Q: The target is a DNA-binding PadR family transcriptional regulator from Actinomycetes, with this sequence: MSIDPTRLLVLGAVRQEQPASGYAIMRELTGWGVQDWASVNPGSIYGALRTLDKEGLVALDTEAAEKAPRAYKTSAKYALTSEGDIAFTQLLGTALQEIDPYRPAPFMAALCFLVDLPRNKVITALRDRASGLGEQLDAFRRDETNVSIDPDKPVHSTEFIRLAASRIDGERAYVEALIERLATGSYDFSK

The starting minibinder is: MNNFFSYFYLNKEEREAVEKLEEEFEKKLDELDDDDDDLEEKINAAFSEFMSEAYEGLEELRR

A model of the two together, with the target as the first chain:
């Protein structure tokens, strides 16, 4: 199962900027660089807003929806529904915890909204993440050993695994440092 | 171009120029057919054109 960074980013951006137009959401997210680090484009943002609206997770202003035939949609502003807030909260918690060694975007997206869960829930999710990263690192190191002694593999084939292990080790160190910063009271978790 | 659209970094003249281009972009969005199979690709192209025009306009103002 993989987390969709577009869905998390759009829900979070709407929650943060609401009431906000589709253009305002596009502008905010592109200003965060999501085209670069998450491969999230303006069209995907617009499509996600429409999908989330059909799912009842975001909603247009009642007056703006009634006026939708105006010359342009800048009067149509989104806000999260109650269901959208629940979906955002669940998706954020999952993105903080679940590991995909080849897809960094969901965790990077979750960091954009770090303070949007209770502090203790964020720390718990990150502790689970750090433990999983340690297990993944051990798995990569075993794979490296197995490939290095395999006569049917090119001698340089371990370099891919070494890179993956190095990235996992670096992220584990970062997550452990982040947990320590949060545990000592960094940032304002306004709840 | 991560922070291109932050009004915090634009003076009044620059902000007015960008706002005019923003209105043109939003008009283009309003004219698109929401049932078009190519909608997202067309939005990407329109946004890219808007970005290019905004960047060029800002460069001219800053010369």
């Amino acid at each position: 199962m993989s987390i969709d960074p577009t869905r998390l980013l759009v829900l979070g951006a709407v929650r943060q900027e609401q009431p906000a137009s589709g253009y305002a959401i596009m502008r905010e997210l592109t200003g965060w660089g999501v085209q670069d680090w998450a491969s999230v484009n303006p069209g995907s943002i617009y499509g996600a807003l429409r999908t989330l609206d059909k799912e009842g997770l975001v909603a247009l202003d009642t007056e703006a929806a009634e006026k939708a035939p105006r010359a342009y949609k800048t009067s149509a502003k989104y806000a999260l529904t109650s269901e959208g807030d629940i979906a955002f909260t669940q998706l954020l918690g999952t993105a903080l915890q679940e590991i995909d060694p080849y897809r960094p975007a969901p965790f990077m997206a979750a960091l954009c909204f770090l303070v949007d869960l209770p502090r203790n829930k964020v720390i718990t999710a990150l502790r689970d993440r750090a433990s999983g990263l340690g297990e993944q690192l051990d798995a990569f190191r075993r794979d490296e050993t197995n490939v290095s002694i395999d006569p049917d593999k090119p001698v340089h084939s371990t370099e891919f695994i070494r890179l993956a292990a190095s990235r996992i080790d670096g992220e584990r160190a970062y997550v452990e440092a982040l947990i320590e910063r949060l545990a000592t009271g960094s940032y304002d978790f306004s709840k | 171009m991560n922070n291109f659209f932050s009004y915090f970094y634009l003076n009044k003249e620059e902000r007015e120029a960008v706002e005019k281009l923003e209105e043109e972009f939003e008009k283009k969005l309003d004219e698109l057919d929401d049932d078009d199979d190519d909608l997202e690709e067309k939005i990407n192209a329109a946004f890219s054109e808007f970005m290019s025009e905004a960047y060029e306009g800002l460069e001219e103002l800053r010369r």

A: All structures and outcomes here are computed predictions, untested by experiment.

Q: The first trial changes the binder's F to M at position 5 and E to L at position 40. F5, in a loop, has no steady contact, while E40, in helix 2, rests against the target's G43. Which way would binding move?

A: Sharply downward, most likely. No reliable bound arrangement emerges, so there are no new contacts to interpret, and neither mutation can be singled out. The starting sequence remains the working design.

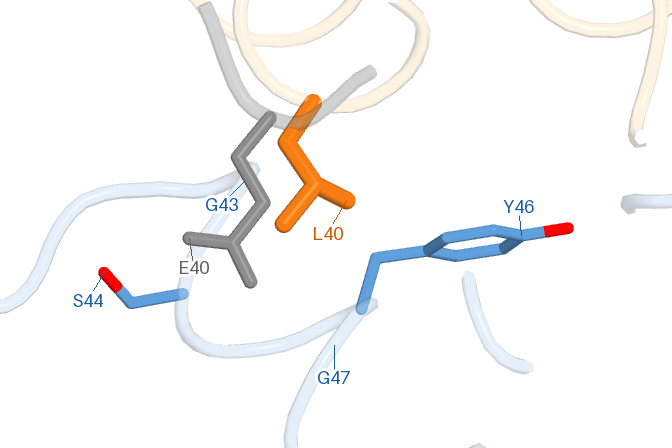
E to L at position 40 near target G43, S44, Y46 and G47, with the old side chain gray, the new one orange and target residues blue. Each close-up shows one of several predicted models, with close polar atoms joined by dashes; the text goes by what most predictions agree on, which may be fewer bonds.

Q: Is the variant with only E to K at position 40, again facing target G43, a stronger binder?

A: No, it is predicted to be far weaker, with no dependable placement. Glutamate's charge or shape may matter at this close approach to the target's helix.

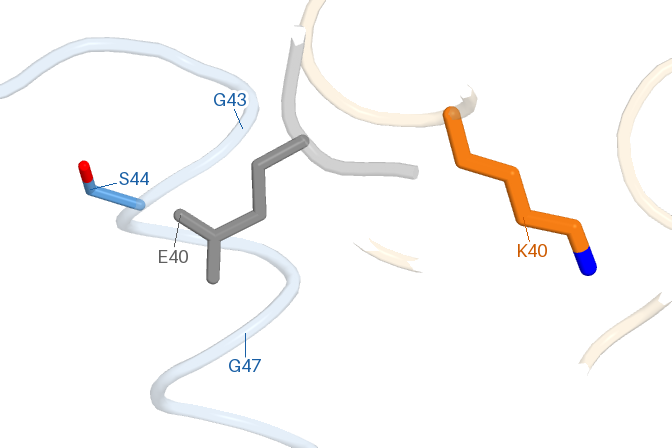
E to K at position 40, laid onto the earlier design's pose, near target G43, S44 and G47.

Q: Take N to D at position 2 with E to D at position 26. Loop residue N2 grazes target T30, G31 and W32, and E26 in helix 1 lies against target Y23. Good idea or bad idea?

A: Bad idea; predicted binding drops. D2 has no steady contact, and D26 leaves Y23 to touch and hydrogen-bond with target T74. Binder L29 also reaches T74, while binder Y7 loses its hydrogen bond to target R27. Aspartate may be too short to cover Y23, though either mutation could be responsible.

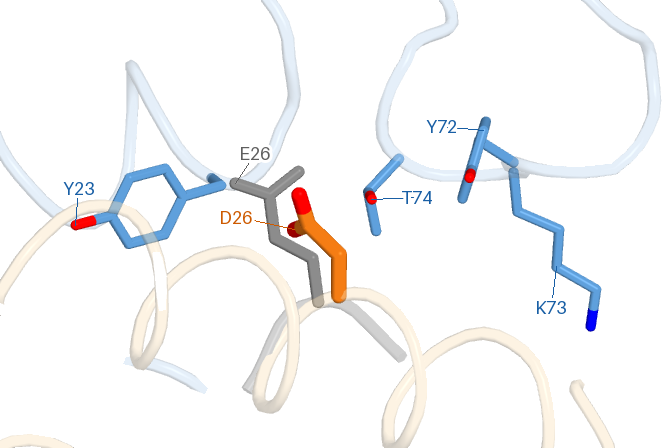
E to D at position 26, with target Y23, Y72, K73 and T74.

Q: The binder's N44, in helix 2, hydrogen-bonds to the backbone of target G43. Would N to Y at position 44 make the binder better?

A: Probably not; it looks far worse, and its position on the target becomes uncertain. A bulky ring plausibly cannot replace a small amide bonding so close to the backbone.

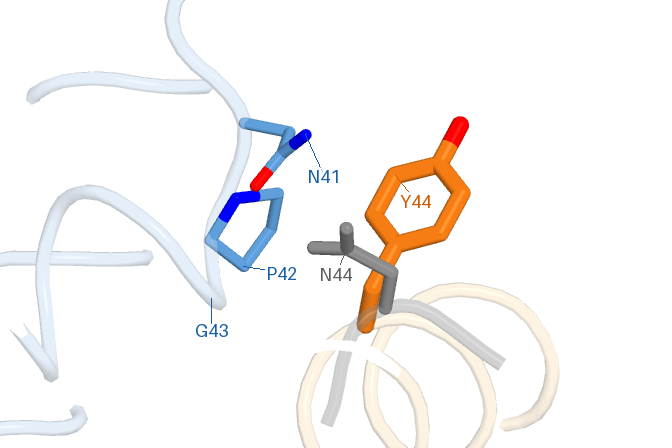
N to Y at position 44, with target N41, P42 and G43.

Q: The binder's loop residue N3 has no stable contact. If the working design acquires N to H at position 3, where does binding go?

A: Probably nowhere; it stays about flat. H3 forms a backbone-to-backbone hydrogen bond with target G31, which binder F4 now touches too. These additions apparently count for little, and the mutation is not kept.

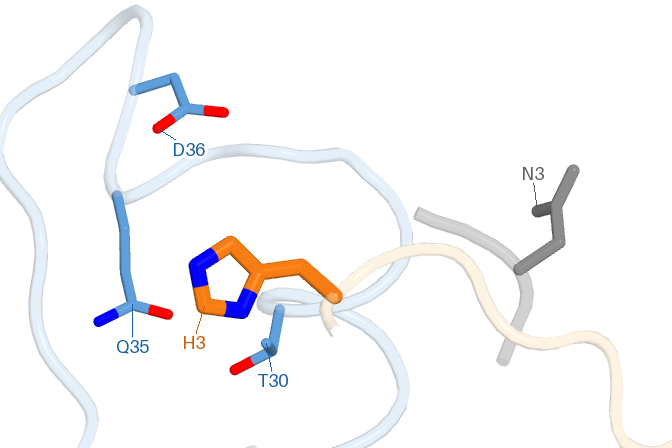
N to H at position 3, with the old binder laid onto the new pose, near target T30, Q35 and D36.

Q: In helix 2, E40 meets target G43 and E41 has no steady partner. Does E to F at position 40 with E to D at position 41 give a stronger binder?

A: No, a much weaker one is predicted, without a credible docking. That fits a need for glutamate at 40, although D41 is not tested separately.

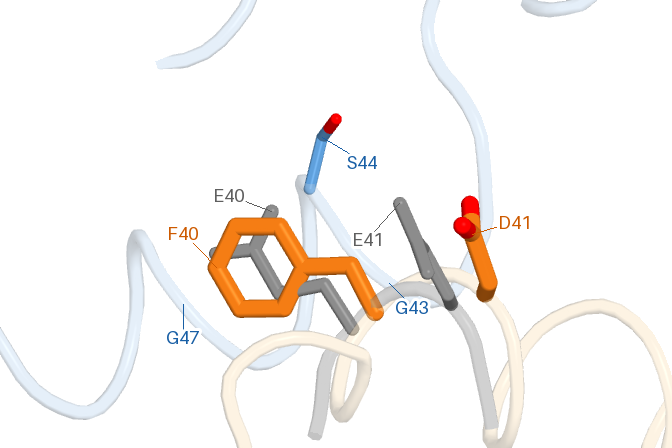
E to F at position 40 and E to D at position 41, with target G43, S44 and G47.

Q: Next come D to N at position 30 and F to L at position 47. D30 in helix 1 brushes target Y72; F47 in helix 2 sits against target Y23, T30 and P42. Good or bad for binding?

A: Bad; predicted binding falls steeply, and no trustworthy complex forms. Leucine may be too small for the surface the ring covers, but N30 could contribute.

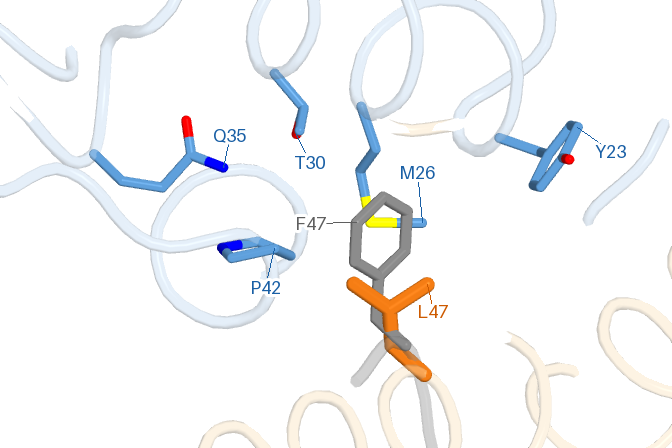
F to L at position 47, with target Y23, M26, T30, Q35 and P42.

Q: Would N to T at position 3, where the asparagine has no steady partner, improve the binder?

A: Probably not; it looks unchanged. T3 finds no partner either. Elsewhere, binder L29 touches target T74, binder L32 gains a backbone hydrogen bond to target K73, and binder D34 moves its salt bridge from target R50 to K73. Binder Y7 loses its bond to target R27. The gains and losses may cancel, and the working design stays.

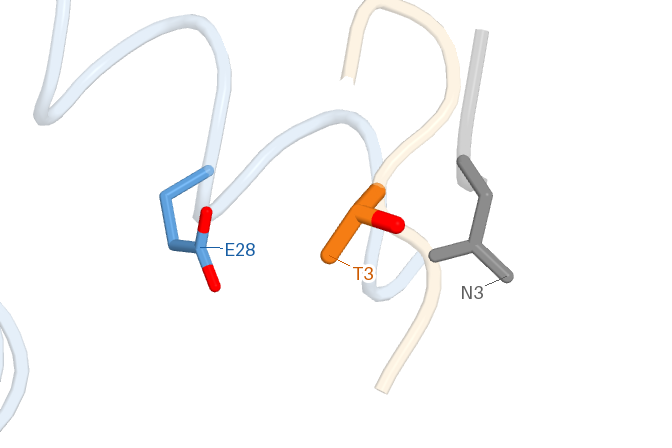
N to T at position 3, with the old binder laid onto the new pose, near target E28.

Q: The binder's E22, in helix 1, touches and hydrogen-bonds to target Y23 and forms a salt bridge with target R27. With E to Q at position 22, plus E to F at position 40 beside target G43, which way would binding move?

A: Far downward, most likely, with no clear bound arrangement. F40 appears in an earlier steep loss, so this says little about Q22.

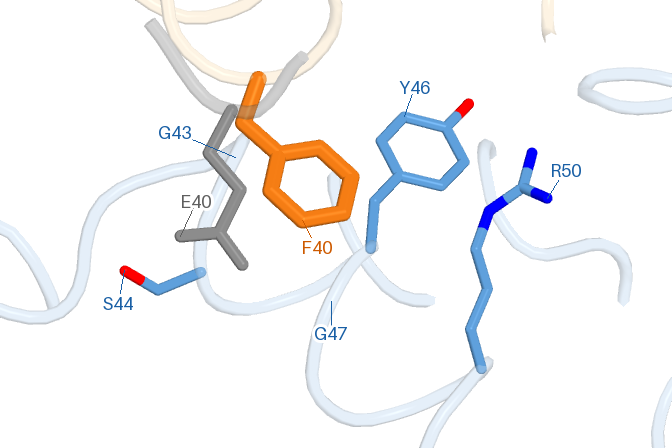
E to F at position 40, with target G43, S44, Y46, G47 and R50.

Q: At those same two contact sites, is E to Q at position 22 with E to D at position 40 stronger than the working design?

A: No, it is computed to be far weaker, again without reliable placement. Aspartate keeps the charge at 40, so length may matter there, or the lost charge at 22 may be the cause.

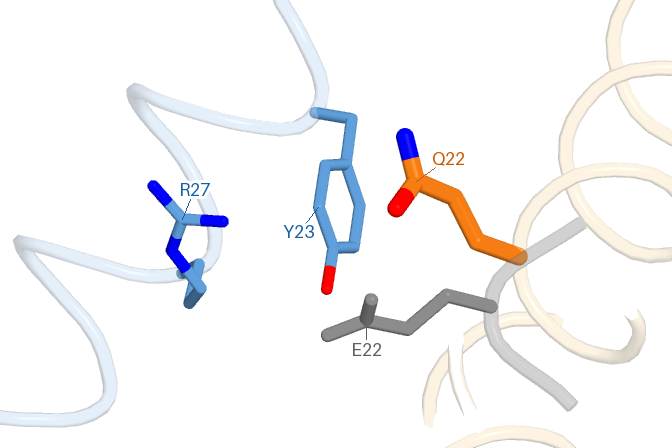
E to Q at position 22, with target Y23 and R27.

Q: What about E to F at position 22 alone, replacing that partner of target Y23 and R27: good idea or bad?

A: Bad idea; expected binding drops sharply, and the binder cannot be placed with confidence. Phenylalanine adds bulk and can make neither the hydrogen bond nor the salt bridge, which may explain the loss.

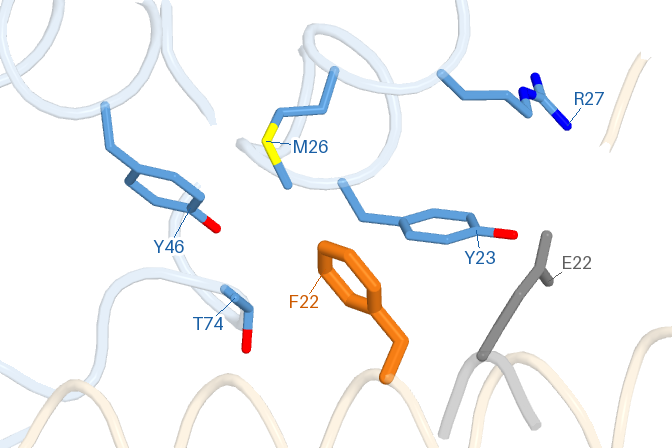
E to F at position 22, with target Y23, M26, R27, Y46 and T74.

Q: Binder L29 in helix 1 touches target M26, and binder I43 in helix 2 nestles against target P42, G43 and Y46. Would L to M at position 29 with I to Y at position 43 help?

A: Probably not; it looks much worse, with no convincing complex. Tyrosine may overcrowd the space that isoleucine fills, though the two mutations are not separated.

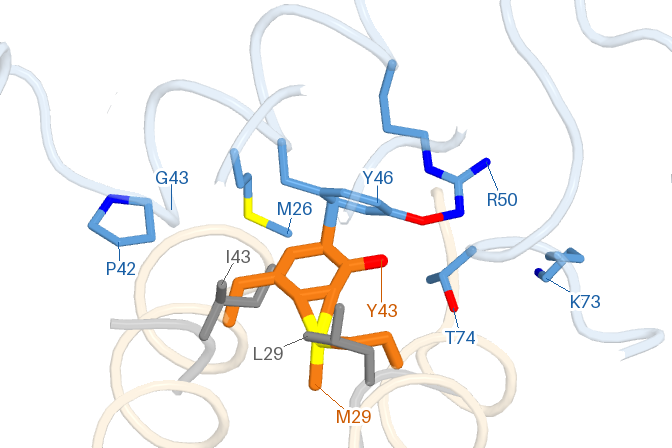
I to Y at position 43 and L to M at position 29, with target residues including M26, P42, G43 and Y46.

Q: Suppose the working design acquires N to Q at position 2 and E to I at position 22. N2 skims target T30, G31 and W32, and E22 pairs with target Y23 and R27. Where would binding go?

A: Downward, most likely. Q2 only grazes G31, and I22 still touches Y23 but makes neither polar link. Binder D30 gains contact with target T74 and a hydrogen bond to its backbone, while binder Y7 loses its bond to target R27 and binder D34 stops resting on target R50. Nonpolar contact alone seems insufficient at 22, although Q2 may share the blame.

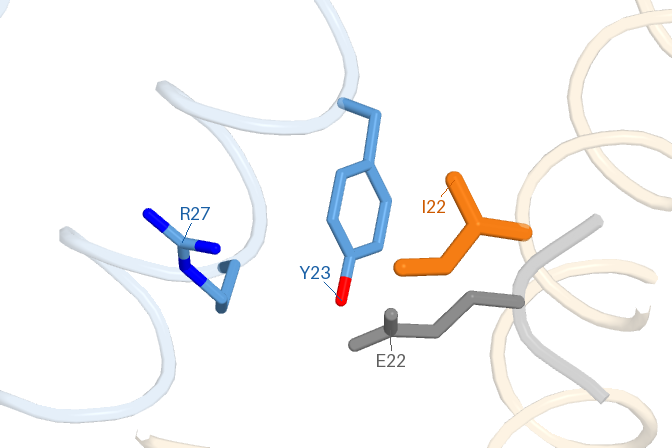
E to I at position 22, with target Y23 and R27.

Q: Binder E26 lies against target Y23. Is the variant with E to K at position 26 a stronger binder?

A: Yes, it is predicted to be stronger, and it becomes the working design. K26 touches both Y23 and target T74. Binder L29 gains contact with Y23 and a backbone hydrogen bond to target K73, and binder D30 reaches target R70. The binder gives up Y7's bond to target R27 and the packing of F25 and D34 against target M26 and R50, respectively. Lysine's long chain plausibly spans Y23 and T74, whereas aspartate reaches only T74.

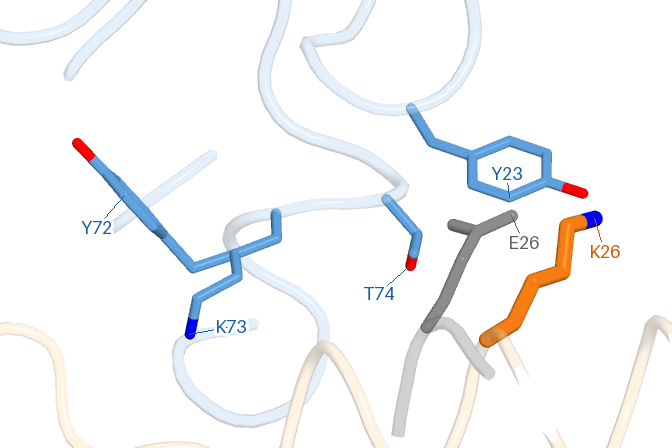
E to K at position 26, with target Y23, Y72, K73 and T74.

Q: Now binder F25 in helix 1 touches target Y23, and binder F47 touches target T30 and P42. F to W at position 25 with F to Q at position 47: good or bad?

A: Bad; modelled binding drops. W25 keeps Y23, while Q47 keeps P42 and hydrogen-bonds to target Q35 but loses T30. Binder L29 and D34 gain packing against target M26 and Y46, respectively. The new bond may not repay the loss of a ring at 47, though W25 could also cost something.

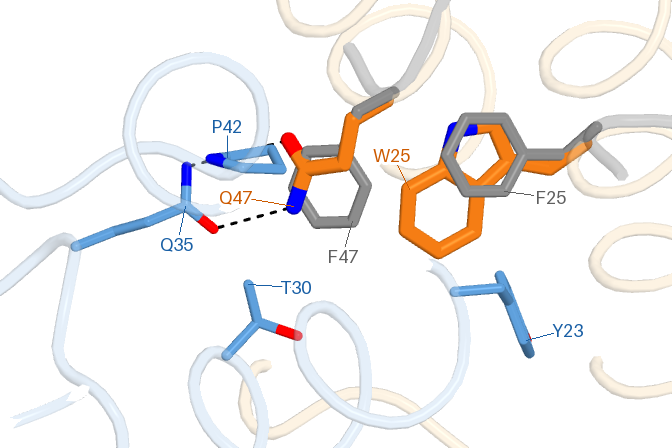
F to Q at position 47 and F to W at position 25, with target Y23, T30, Q35 and P42.

Q: Binder N3 now grazes target R27 and G31. The binder's loop residue D34 hydrogen-bonds to target Y46, makes a backbone hydrogen bond with target R50 and forms a salt bridge with target K73. Would N to S at position 3 with D to F at position 34 be better?

A: Probably not; it looks worse. S3 touches and hydrogen-bonds to R27. F34 keeps the backbone bond and lies against target Y46, K73 and T74, but lacks aspartate's polar links. Binder F4 and F25 gain contact with target M26, while binder K26, L29 and D30 lose their respective links to target T74, K73 and R70. The ring may disturb that network, though its effect is not isolated.

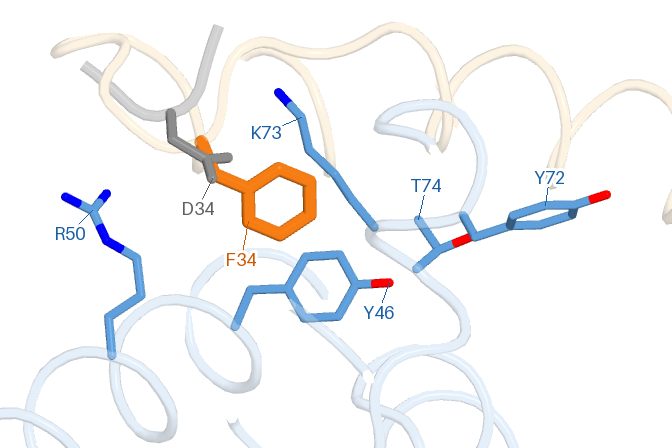
D to F at position 34, with target Y46, R50, Y72, K73 and T74.

Q: Consider N to W at position 3, which brushes target R27 and G31, with F to W at position 47, which rests on target T30 and P42. Which way would binding move?

A: Upward, most likely, and both mutations join the working design. W3 has no steady contact. W47 keeps T30 and P42 and adds a hydrogen bond to target Q35. Binder F25 and L29 regain target M26, and L29 also leans on target K73. Tryptophan offers both an aromatic surface and a hydrogen-bond donor, making W47 the likelier cause, but no variant separates it from W3.

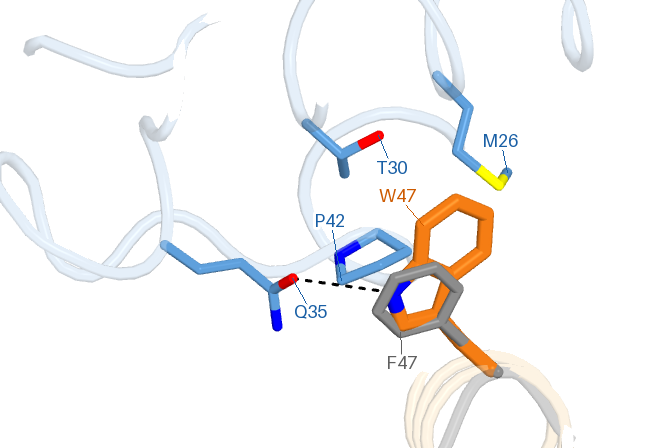
F to W at position 47, with target M26, T30, Q35 and P42.

Q: Which design is best overall?

A: The one carrying N to W at position 3, E to K at position 26 and F to W at position 47. It is predicted to bind far better than the start, with a confidently modelled interface. Its sequence is: MNWFFSYFYLNKEEREAVEKLEEEFKKKLDELDDDDDDLEEKINAAWSEFMSEAYEGLEELRR

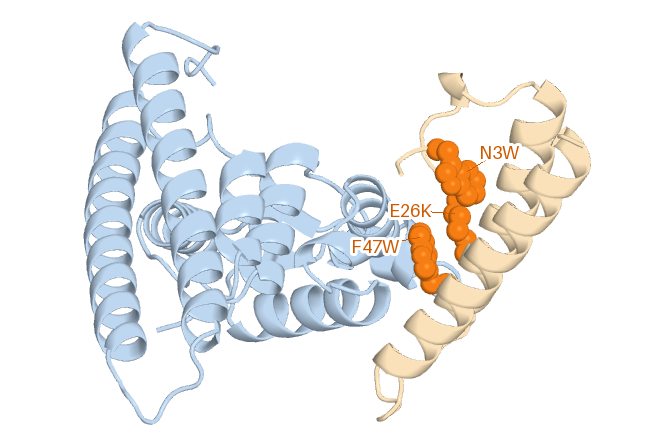
The whole final complex, with the target pale blue, the binder pale orange and the side chains that differ from the start as orange spheres.

Q: What does this target want from a binder?

A: In binder helix 2, the predictions favor E40, I43 and N44 fitted closely around target G43, and a large aromatic at 47, with tryptophan covering target T30 and P42 while bonding to Q35. In helix 1, they favor glutamate at 22 bonding to target Y23, hydrophobic F25 and L29 over target Y23 and M26, and a long lysine at 26 reaching target T74. The binder's aspartates complete the interface: D30 bonds to the target's backbone from Y72 to T74, D34 engages target Y46, R50 and K73, and D35 pairs with R50.

The predictions argue most directly against lysine at 40, tyrosine at 44 and phenylalanine at 22. Paired mutations also caution against other replacements at 22 or 40, a shorter side chain at 26, rings at 34 or 43, and losing the ring at 47. Changing position 3 alone appears to offer little.